The target is a winged helix-turn-helix transcriptional regulator.

Target sequence: MDTMQKLSQERVEFAANMFKLLGHPLRLRIVELLDLQGEMTVTEIQTAVEEPQSTVSIYLNRMKTVGLLTSRREGNQSFYTLAEPKLRTLLDCLRGCPLDE

Starting nanobody, numbered sequentially along the chain: QVQLVESGGGLVQAGGSLRLSCAASGYTSSIGAIGWFRQAPGKEREGVAAMISRSGETLYADSVKGRFTISRDKGKNTVYLQMDSLKPEDTATYYCAAIVRTRSGTLEVQWGQGTQVTVSS

Computed backbone of the complex, before any changes:
């Protein structure tokens, strides 16, 4: 895969992630939180967004299914992170920061 | 702070065309992206087309690619959705939505009121 093809795929992935966020305000809040904090447990996310655990768990599972988040298990806890570094670039673009100068 | 008003919906026969408009007003410089969503009765709201405000880049759901085109007026805060080769499956309420920046630097979503598109067979 050459450099130009990789750049085209990156733009497609960037656009697809934007659709996943636009229709779901809680998803946008969770993504922004993980962008700031990095990796968080379900309880940490629940506390930060001030929503019931059942609601947060449903959103996290769906966000993982659609490719926004990944998770890992350590003991009895699940830790969530953003699935792709490029998702942070999307957030910066939406905030008005340059993607690349 | 940002208001979005859709227009252009209506009844059209399959194979026909419609053009939707979304006029943005208020603090429109805060819009990072703007686009169209649709919701049919009993279904989840789904993304249709969107445009990144800064770059003008466009994106489309697979189900509408090649049939729908998002565009904007040069120098205006109006975004359009040209819908060609309409199918009964395109029947839905179409919403304009924008991702806007708050003063604190966070992102929020603003929605329009929706406009009905009905495609008869």
């Amino acid at each position: 895969m050459d450099t130009m093809q990789k750049l085209s795929q990156e733009r497609v992935e960037f656009a697809a992630n934007m659709f996943k966020l636009l229709g779901h305000p809680l998803r946008l809040r969770i993504v922004e939180l993980l962008d700031l904090q990095g990796e968080m447990t379900v309880t940490e996310i629940q506390t930060a967004v001030e929503e019931p655990q059942s609601t947060v768990s449903i959103y996290l599972n769906r966000m993982k299914t659609v490719g926004l988040l990944t998770s890992r298990r350590e003991g009895n806890q699940s830790f969530y992170t953003l699935a792709e570094p490029k998702l942070r670039t999307l957030l910066d673009c939406l905030r008005g920061c340059p993607l690349d100068e | 702070q940002v208001q979005l008003v859709e227009s252009g919906g209506g009844l059209v026969q399959a194979g026909g065309s419609l053009r939707l408009s979304c006029a943005a007003s208020g603090y429109t410089s805060s819009i990072g992206a703007i686009g169209w969503f649709r919701q049919a009765p009993g279904k989840e709201r789904e993304g249709v087309a969107a445009m990144i405000s800064r770059s003008g880049e466009t994106l489309y759901a697979d189900s509408v690619k090649g049939r729908f085109t998002i565009s904007r007026d040069k120098g205006k805060n109006t975004v359009y959705l040209q819908m060609d080769s309409l199918k009964p499956e395109d029947t839905a309420t179409y919403y304009c939505a924008a991702i806007v920046r708050t003063r604190s630097g966070t992102l929020e979503v603003q929605w329009g009121q929706g406009t009905q598109v009905t495609v008869s067979s």

All structures and binding effects described here come from computation, and none has been measured in the laboratory.

## Step 1: Arg101 and Leu107

Alanine replaces Arg101 and phenylalanine replaces Leu107, both in the nanobody's CDR3. The arginine hydrogen-bonds to the backbone of target Leu94 and Arg95, while the leucine rests against those residues, Leu28 and Glu32. Predicted binding is reduced, and the starting design remains the running best. The variant cannot be placed reliably. Alanine cannot make the arginine's side-chain hydrogen bonds, but either mutation could be responsible.

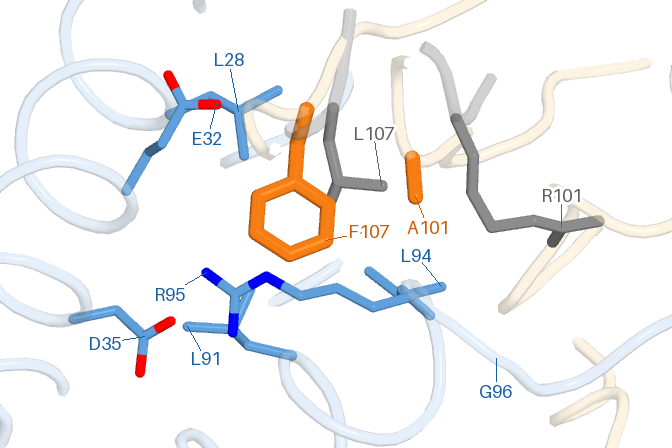
Ala101 and Phe107 near target Leu28, Glu32, Leu94 and Arg95, with old side chains gray, new ones orange and target residues blue. Throughout, dashed lines are the polar contacts of just the one model drawn; the text counts only contacts that most of the models share.

## Step 2: Ala50 and Arg101

Valine goes in place of CDR2 Ala50, which contacts target Phe19, and phenylalanine in place of Arg101, the hydrogen-bond donor. The predicted effect is negative, so neither is kept. No dependable binding mode emerges; crowding at Phe19 and lost hydrogen bonds are both plausible causes.

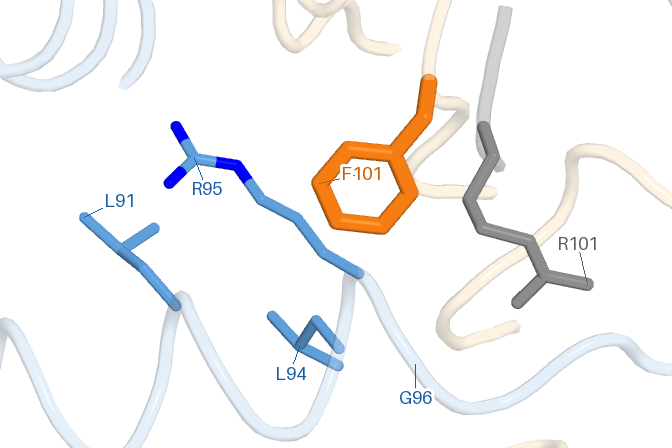
Phe101 in place of arginine, near target Leu94 and Arg95.

## Step 3: Ala33

Proline replaces Ala33, a CDR1 residue lying against target Met18. Predicted affinity is lower, and alanine stays. The complex is too uncertain to interpret, though proline's backbone constraint may suit the loop poorly in this design.

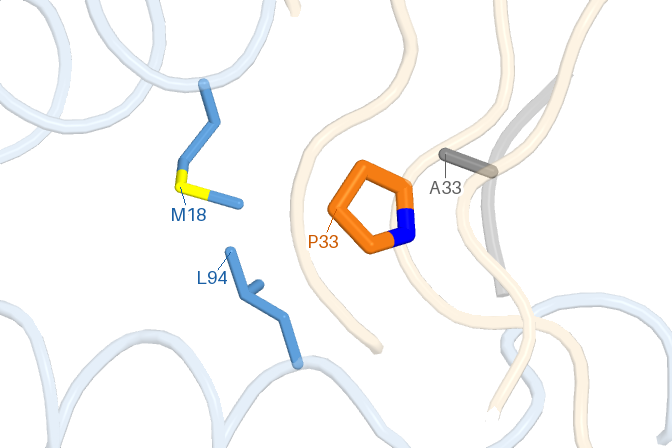
Pro33 in place of alanine, with target Met18 and Leu94.

## Step 4: Gly32

CDR1 Gly32, which only grazes target Leu94, becomes glutamate. This is predicted to be damaging and is dropped. The nanobody finds no clear placement, perhaps because a larger, charged side chain fits badly beside a hydrophobic surface.

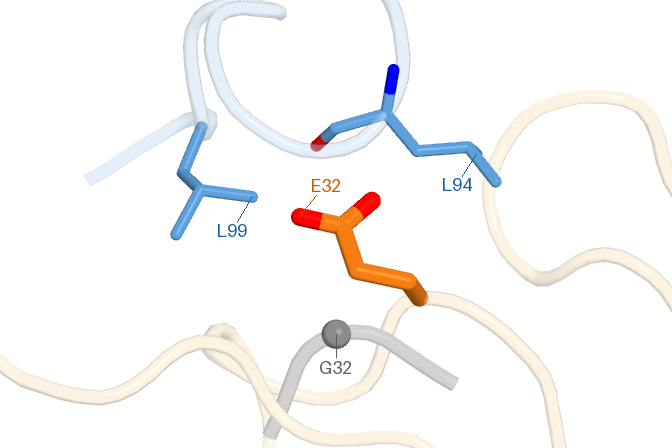
Glu32 in place of the nanobody's glycine, near target Leu94 and Leu99.

## Step 5: Val100

The mutation is phenylalanine in place of Val100, a CDR3 residue with no consistent target contact. Predicted binding is essentially unchanged, and the starting design stands. The ring finds no lasting partner either, which probably explains the tolerance. Elsewhere, nanobody Leu107 picks up target Leu91, and framework Trp111 moves from target Gly23 to Leu22.

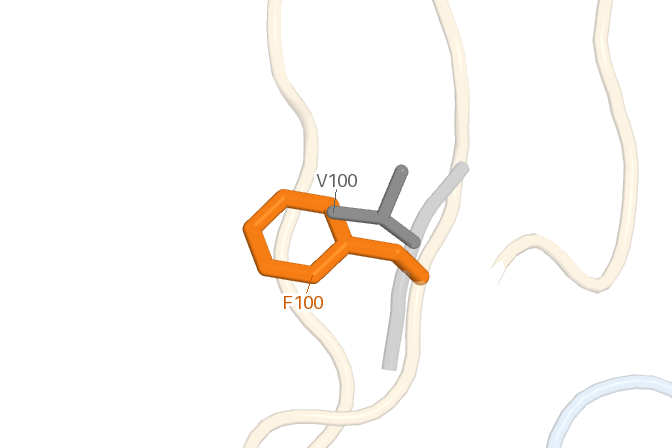
Phe100 in place of valine, with no target residue close enough to draw.

## Step 6: Ile99 and Val100

Tryptophan replaces CDR3 Ile99, which sits against target Leu22 and Leu94, and phenylalanine again replaces the non-contacting Val100. Predicted binding is improved, and the pair becomes the running best. Trp99 keeps both leucine contacts and adds a hydrogen bond to the Leu22 backbone. Phe100 still has no steady contact and was neutral alone, so tryptophan is the likely source of the gain. Nanobody Ile52 trades target Phe14 and Met18 for Cys93, Ala33 leaves Met18, and framework Asp62 reaches target Val12.

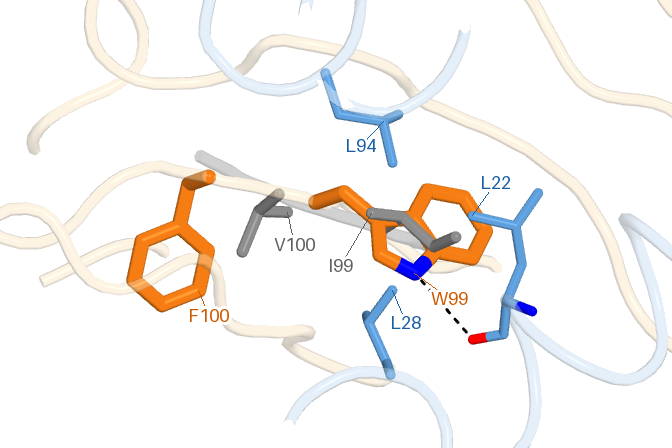
Trp99 and Phe100 in place of isoleucine and valine, with target Leu22, Leu28 and Leu94.

## Step 7: Trp99

Phenylalanine goes in place of Trp99, which contacts both target leucines and bonds to the Leu22 backbone. Predicted affinity falls, so tryptophan is retained. Phe99 still meets Leu22 and Leu94, but the hydrogen bond disappears, the nanobody shifts, and its Trp111 loses target Gly23. The indole's size and NH group appear to offer something a simple aromatic ring cannot.

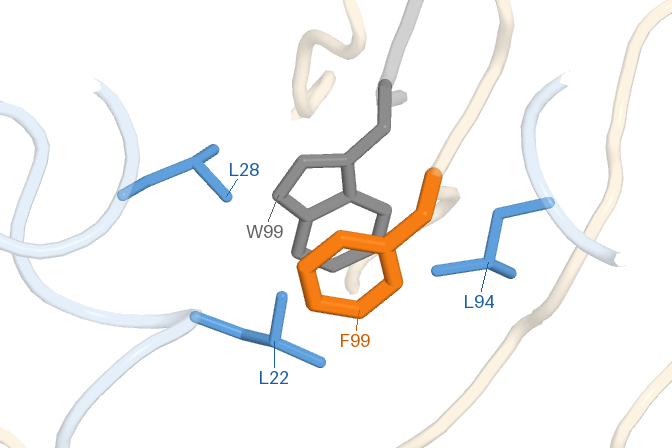
Phe99 in place of tryptophan, among target Leu22, Leu28 and Leu94.

## Step 8: Gly32 and Ala33

Nanobody Gly32 and Ala33 both become phenylalanine. Each lightly brushes target Leu94, and the glycine also brushes Cys93. The predicted effect is negative, and the pair is discarded. No trustworthy complex results, possibly because two adjacent rings need more room than CDR1 has.

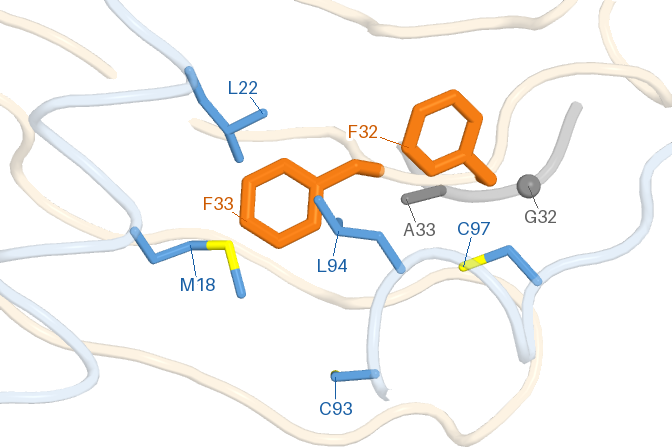
Phe32 and Phe33 on the nanobody, near target Met18, Leu22, Cys93 and Leu94.

## Step 9: Ala33 and Arg101

Tyrosine replaces both Ala33, at the edge of target Leu94, and Arg101, now lying against the like-charged target Arg95. Predicted binding is reduced, leaving the running best as it is. Tyr33 contacts target Leu90 and Leu94, and Tyr101 contacts Leu94 and Arg95. However, the nanobody moves: Leu59 loses target Ala15, and Leu107 loses its backbone hydrogen bond to target Glu32. These losses may outweigh the new packing and the removal of charge repulsion.

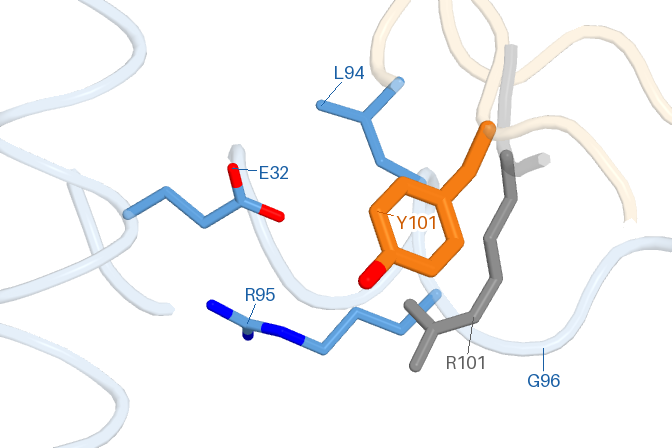
Tyr101 in place of arginine, with target Glu32, Leu94 and Arg95.

## Step 10: Ala33 and Trp99

Glutamate goes in place of Ala33, marginally in contact with target Leu94, and phenylalanine in place of Trp99, the partner of Leu22 and Leu94. Predicted affinity is much lower, and both are rejected. The binding mode is unresolved. Phe99 alone cost less, suggesting that a charge beside the leucines adds to the harm.

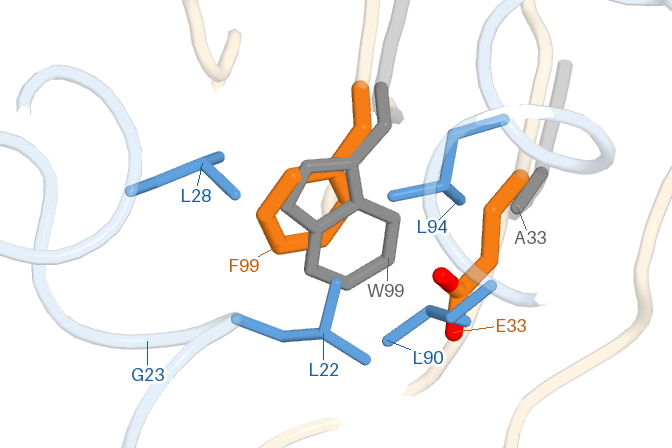
The Glu33 and Phe99 variant laid onto the earlier pose, near target Leu22, Leu90 and Leu94.

## Step 11: Ile34

Methionine replaces CDR1 Ile34, which has no stable contact with the target. This is predicted to be advantageous, and Met34 joins the running best. It makes no stable contact either, so the interface does not explain the gain. An effect on the nanobody's internal packing is possible.

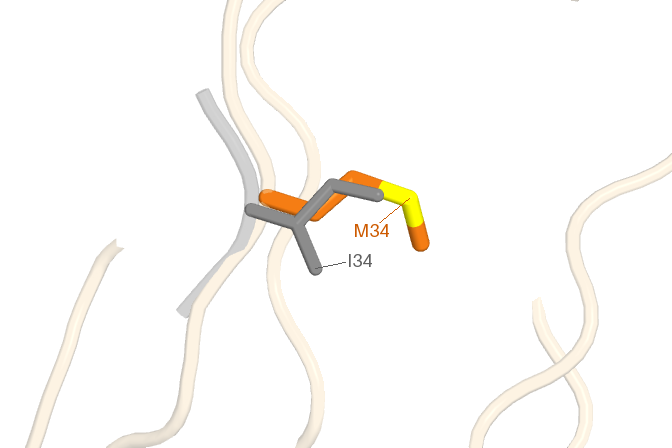
Met34 in place of isoleucine, with no target residue near enough to show.

## Step 12: Leu59

CDR2 Leu59, which covers target Ala15 and Phe19, becomes lysine. Predicted binding drops sharply, and leucine stays. Lys59 keeps only Phe19, the nanobody repositions, and framework Phe37 loses its own Phe19 contact, although Leu107 gains target Arg95. A flexible, charged chain is probably a poor match for this nonpolar helix face.

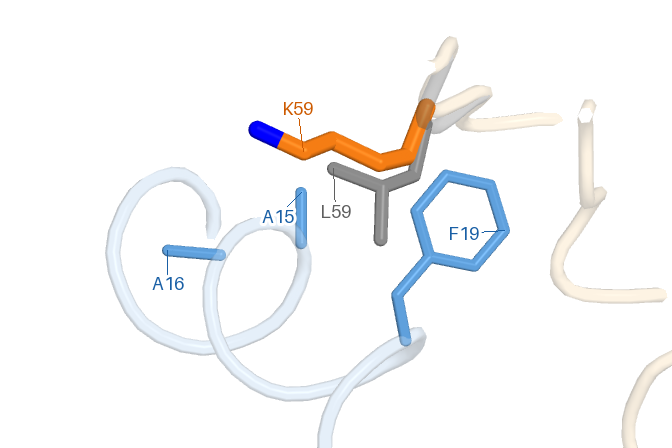
Lys59 in place of leucine near target Ala15, Ala16 and Phe19, with the old binder laid onto the new pose.

## Step 13: Ala50 and Ile52

In CDR2, serine replaces Ala50, next to target Phe19, and aspartate replaces Ile52, next to target Cys93. The predicted effect is strongly negative, so neither carries forward. No credible arrangement is found. Both mutations put polar groups at nonpolar contacts, a likely cost that cannot be divided between them.

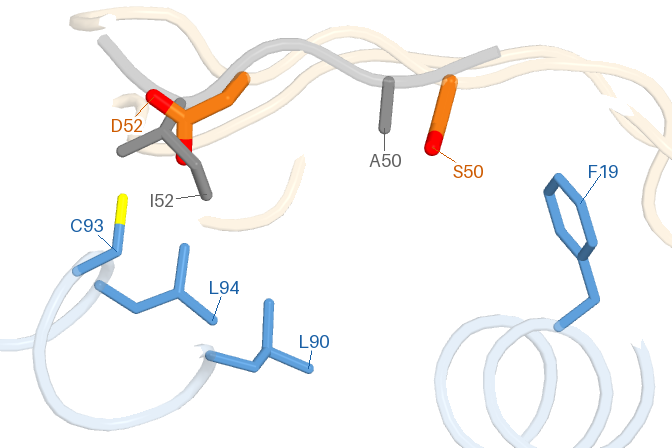
Ser50 and Asp52 on the nanobody, with target Phe19, Leu90, Cys93 and Leu94.

## Step 14: Gly105 and Leu107

Tyrosine goes in place of CDR3 Gly105, which skims target Glu32, and phenylalanine in place of Leu107, which contacts target Leu28 and Leu94 and bonds through its backbone to Glu32. Predicted binding is greatly reduced, and the pair is set aside. Yet Tyr105 reaches target Leu33 and Leu36, while Phe107 keeps the old interactions and adds packing against Glu32, Leu91 and Arg95. The contacts do not account for the loss; loop strain is one possibility.

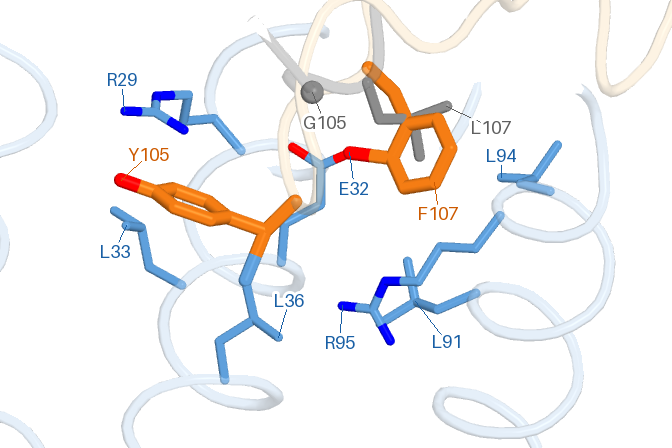
Tyr105 and Phe107 on the nanobody, with target Glu32, Leu33, Leu36 and Leu94.

## Step 15: Thr106

Alanine replaces CDR3 Thr106, which makes only glancing contact with target Glu32. The mutation is predicted to be tolerated, without a gain, so threonine remains. Ala106 makes the same faint contact, implying that the hydroxyl contributes little here.

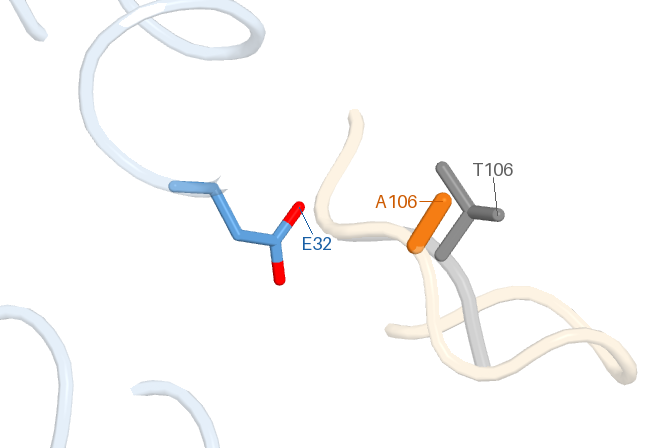
Ala106 in place of threonine, beside target Glu32.

## Step 16: Arg54 and Trp99

Glutamate replaces CDR2 Arg54, loosely adjacent to target Asp92, Cys93, Gly96 and Cys97, and aspartate replaces Trp99, which holds target Leu22. Predicted affinity is far lower, and neither is adopted. The complex is poorly defined. Swapping the indole for a carboxylate probably hurts, and Glu54 may also repel Asp92.

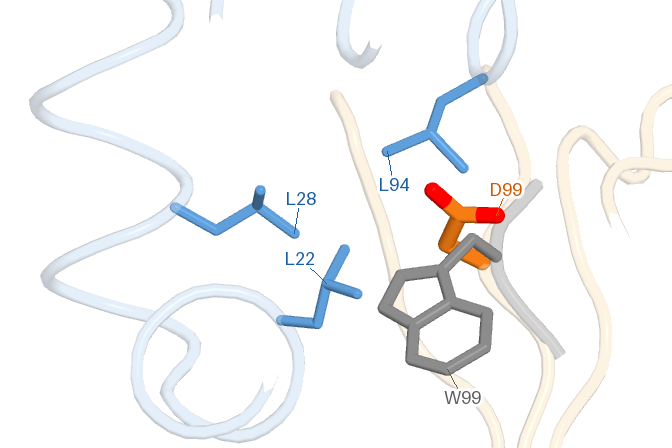
Asp99 in place of tryptophan, laid onto the earlier pose near target Leu22, Leu28 and Leu94.

## Step 17: Ala33 and Glu108

Proline goes in place of Ala33, just within reach of target Leu94, and aspartate in place of CDR3 Glu108, which has no regular contact. Predicted binding is improved, making this the running best. Pro33 settles against target Leu94 and Cys97, and Asp108 grazes target Pro25. The nanobody shifts, losing the bond from Leu107 to target Glu32, while its Val2 and Gly26 gain backbone hydrogen bonds to target Asp100 and Glu101, respectively. Proline was unfavorable in step 3, so its effect may depend on Trp99, Phe100, Met34 or Asp108. Neither mutation can be credited alone.

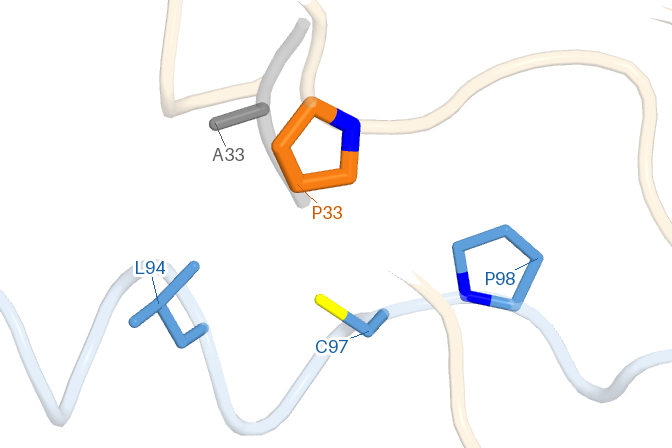
Pro33 in place of alanine, with target Leu94, Cys97 and Pro98.

## The resulting design and the target's preferences

The best design overall carries Pro33, Met34, Trp99, Phe100 and Asp108. Its predicted binding is far better than the starting design's, with moderate confidence in the modelled interface.

Its sequence: QVQLVESGGGLVQAGGSLRLSCAASGYTSSIGPMGWFRQAPGKEREGVAAMISRSGETLYADSVKGRFTISRDKGKNTVYLQMDSLKPEDTATYYCAAWFRTRSGTLDVQWGQGTQVTVSS

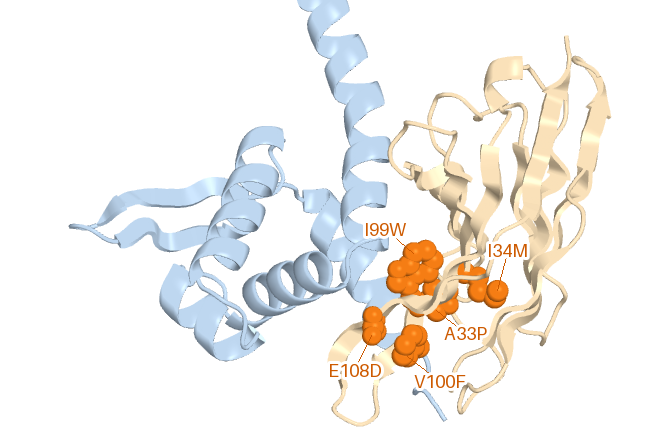
The whole complex, with the target pale blue, the nanobody pale orange and the side chains that differ from the start as orange spheres.

The predictions favor nonpolar coverage of target Phe19, Leu22 and Leu94. The clearest preference is tryptophan at nanobody position 99, spanning both leucines and donating a hydrogen bond to the Leu22 backbone. Around target Phe19, they favor keeping Leu59, the small Ala50 and aromatic Phe37. Aliphatic Ile52 and Leu107 extend this coverage to target Leu90 and Leu28, respectively.

Polar interactions lie at the margins. In the best model, nanobody Arg101 forms a salt bridge with target Glu32, and backbone hydrogen bonds from Arg101, the N-terminus and CDR1 hold the target's tail, Pro98 to Glu101.

The predictions argue against charge at nanobody positions 32 and 59 and, less directly because those mutations came in pairs, at 33, 52 and 99. They also disfavor the tested pairs that add aromatic bulk at 32, 33, 101, 105 or 107, even where contacts multiply. Compact residues look safest at 32 and 33, with proline at 33 favored only in the final combination.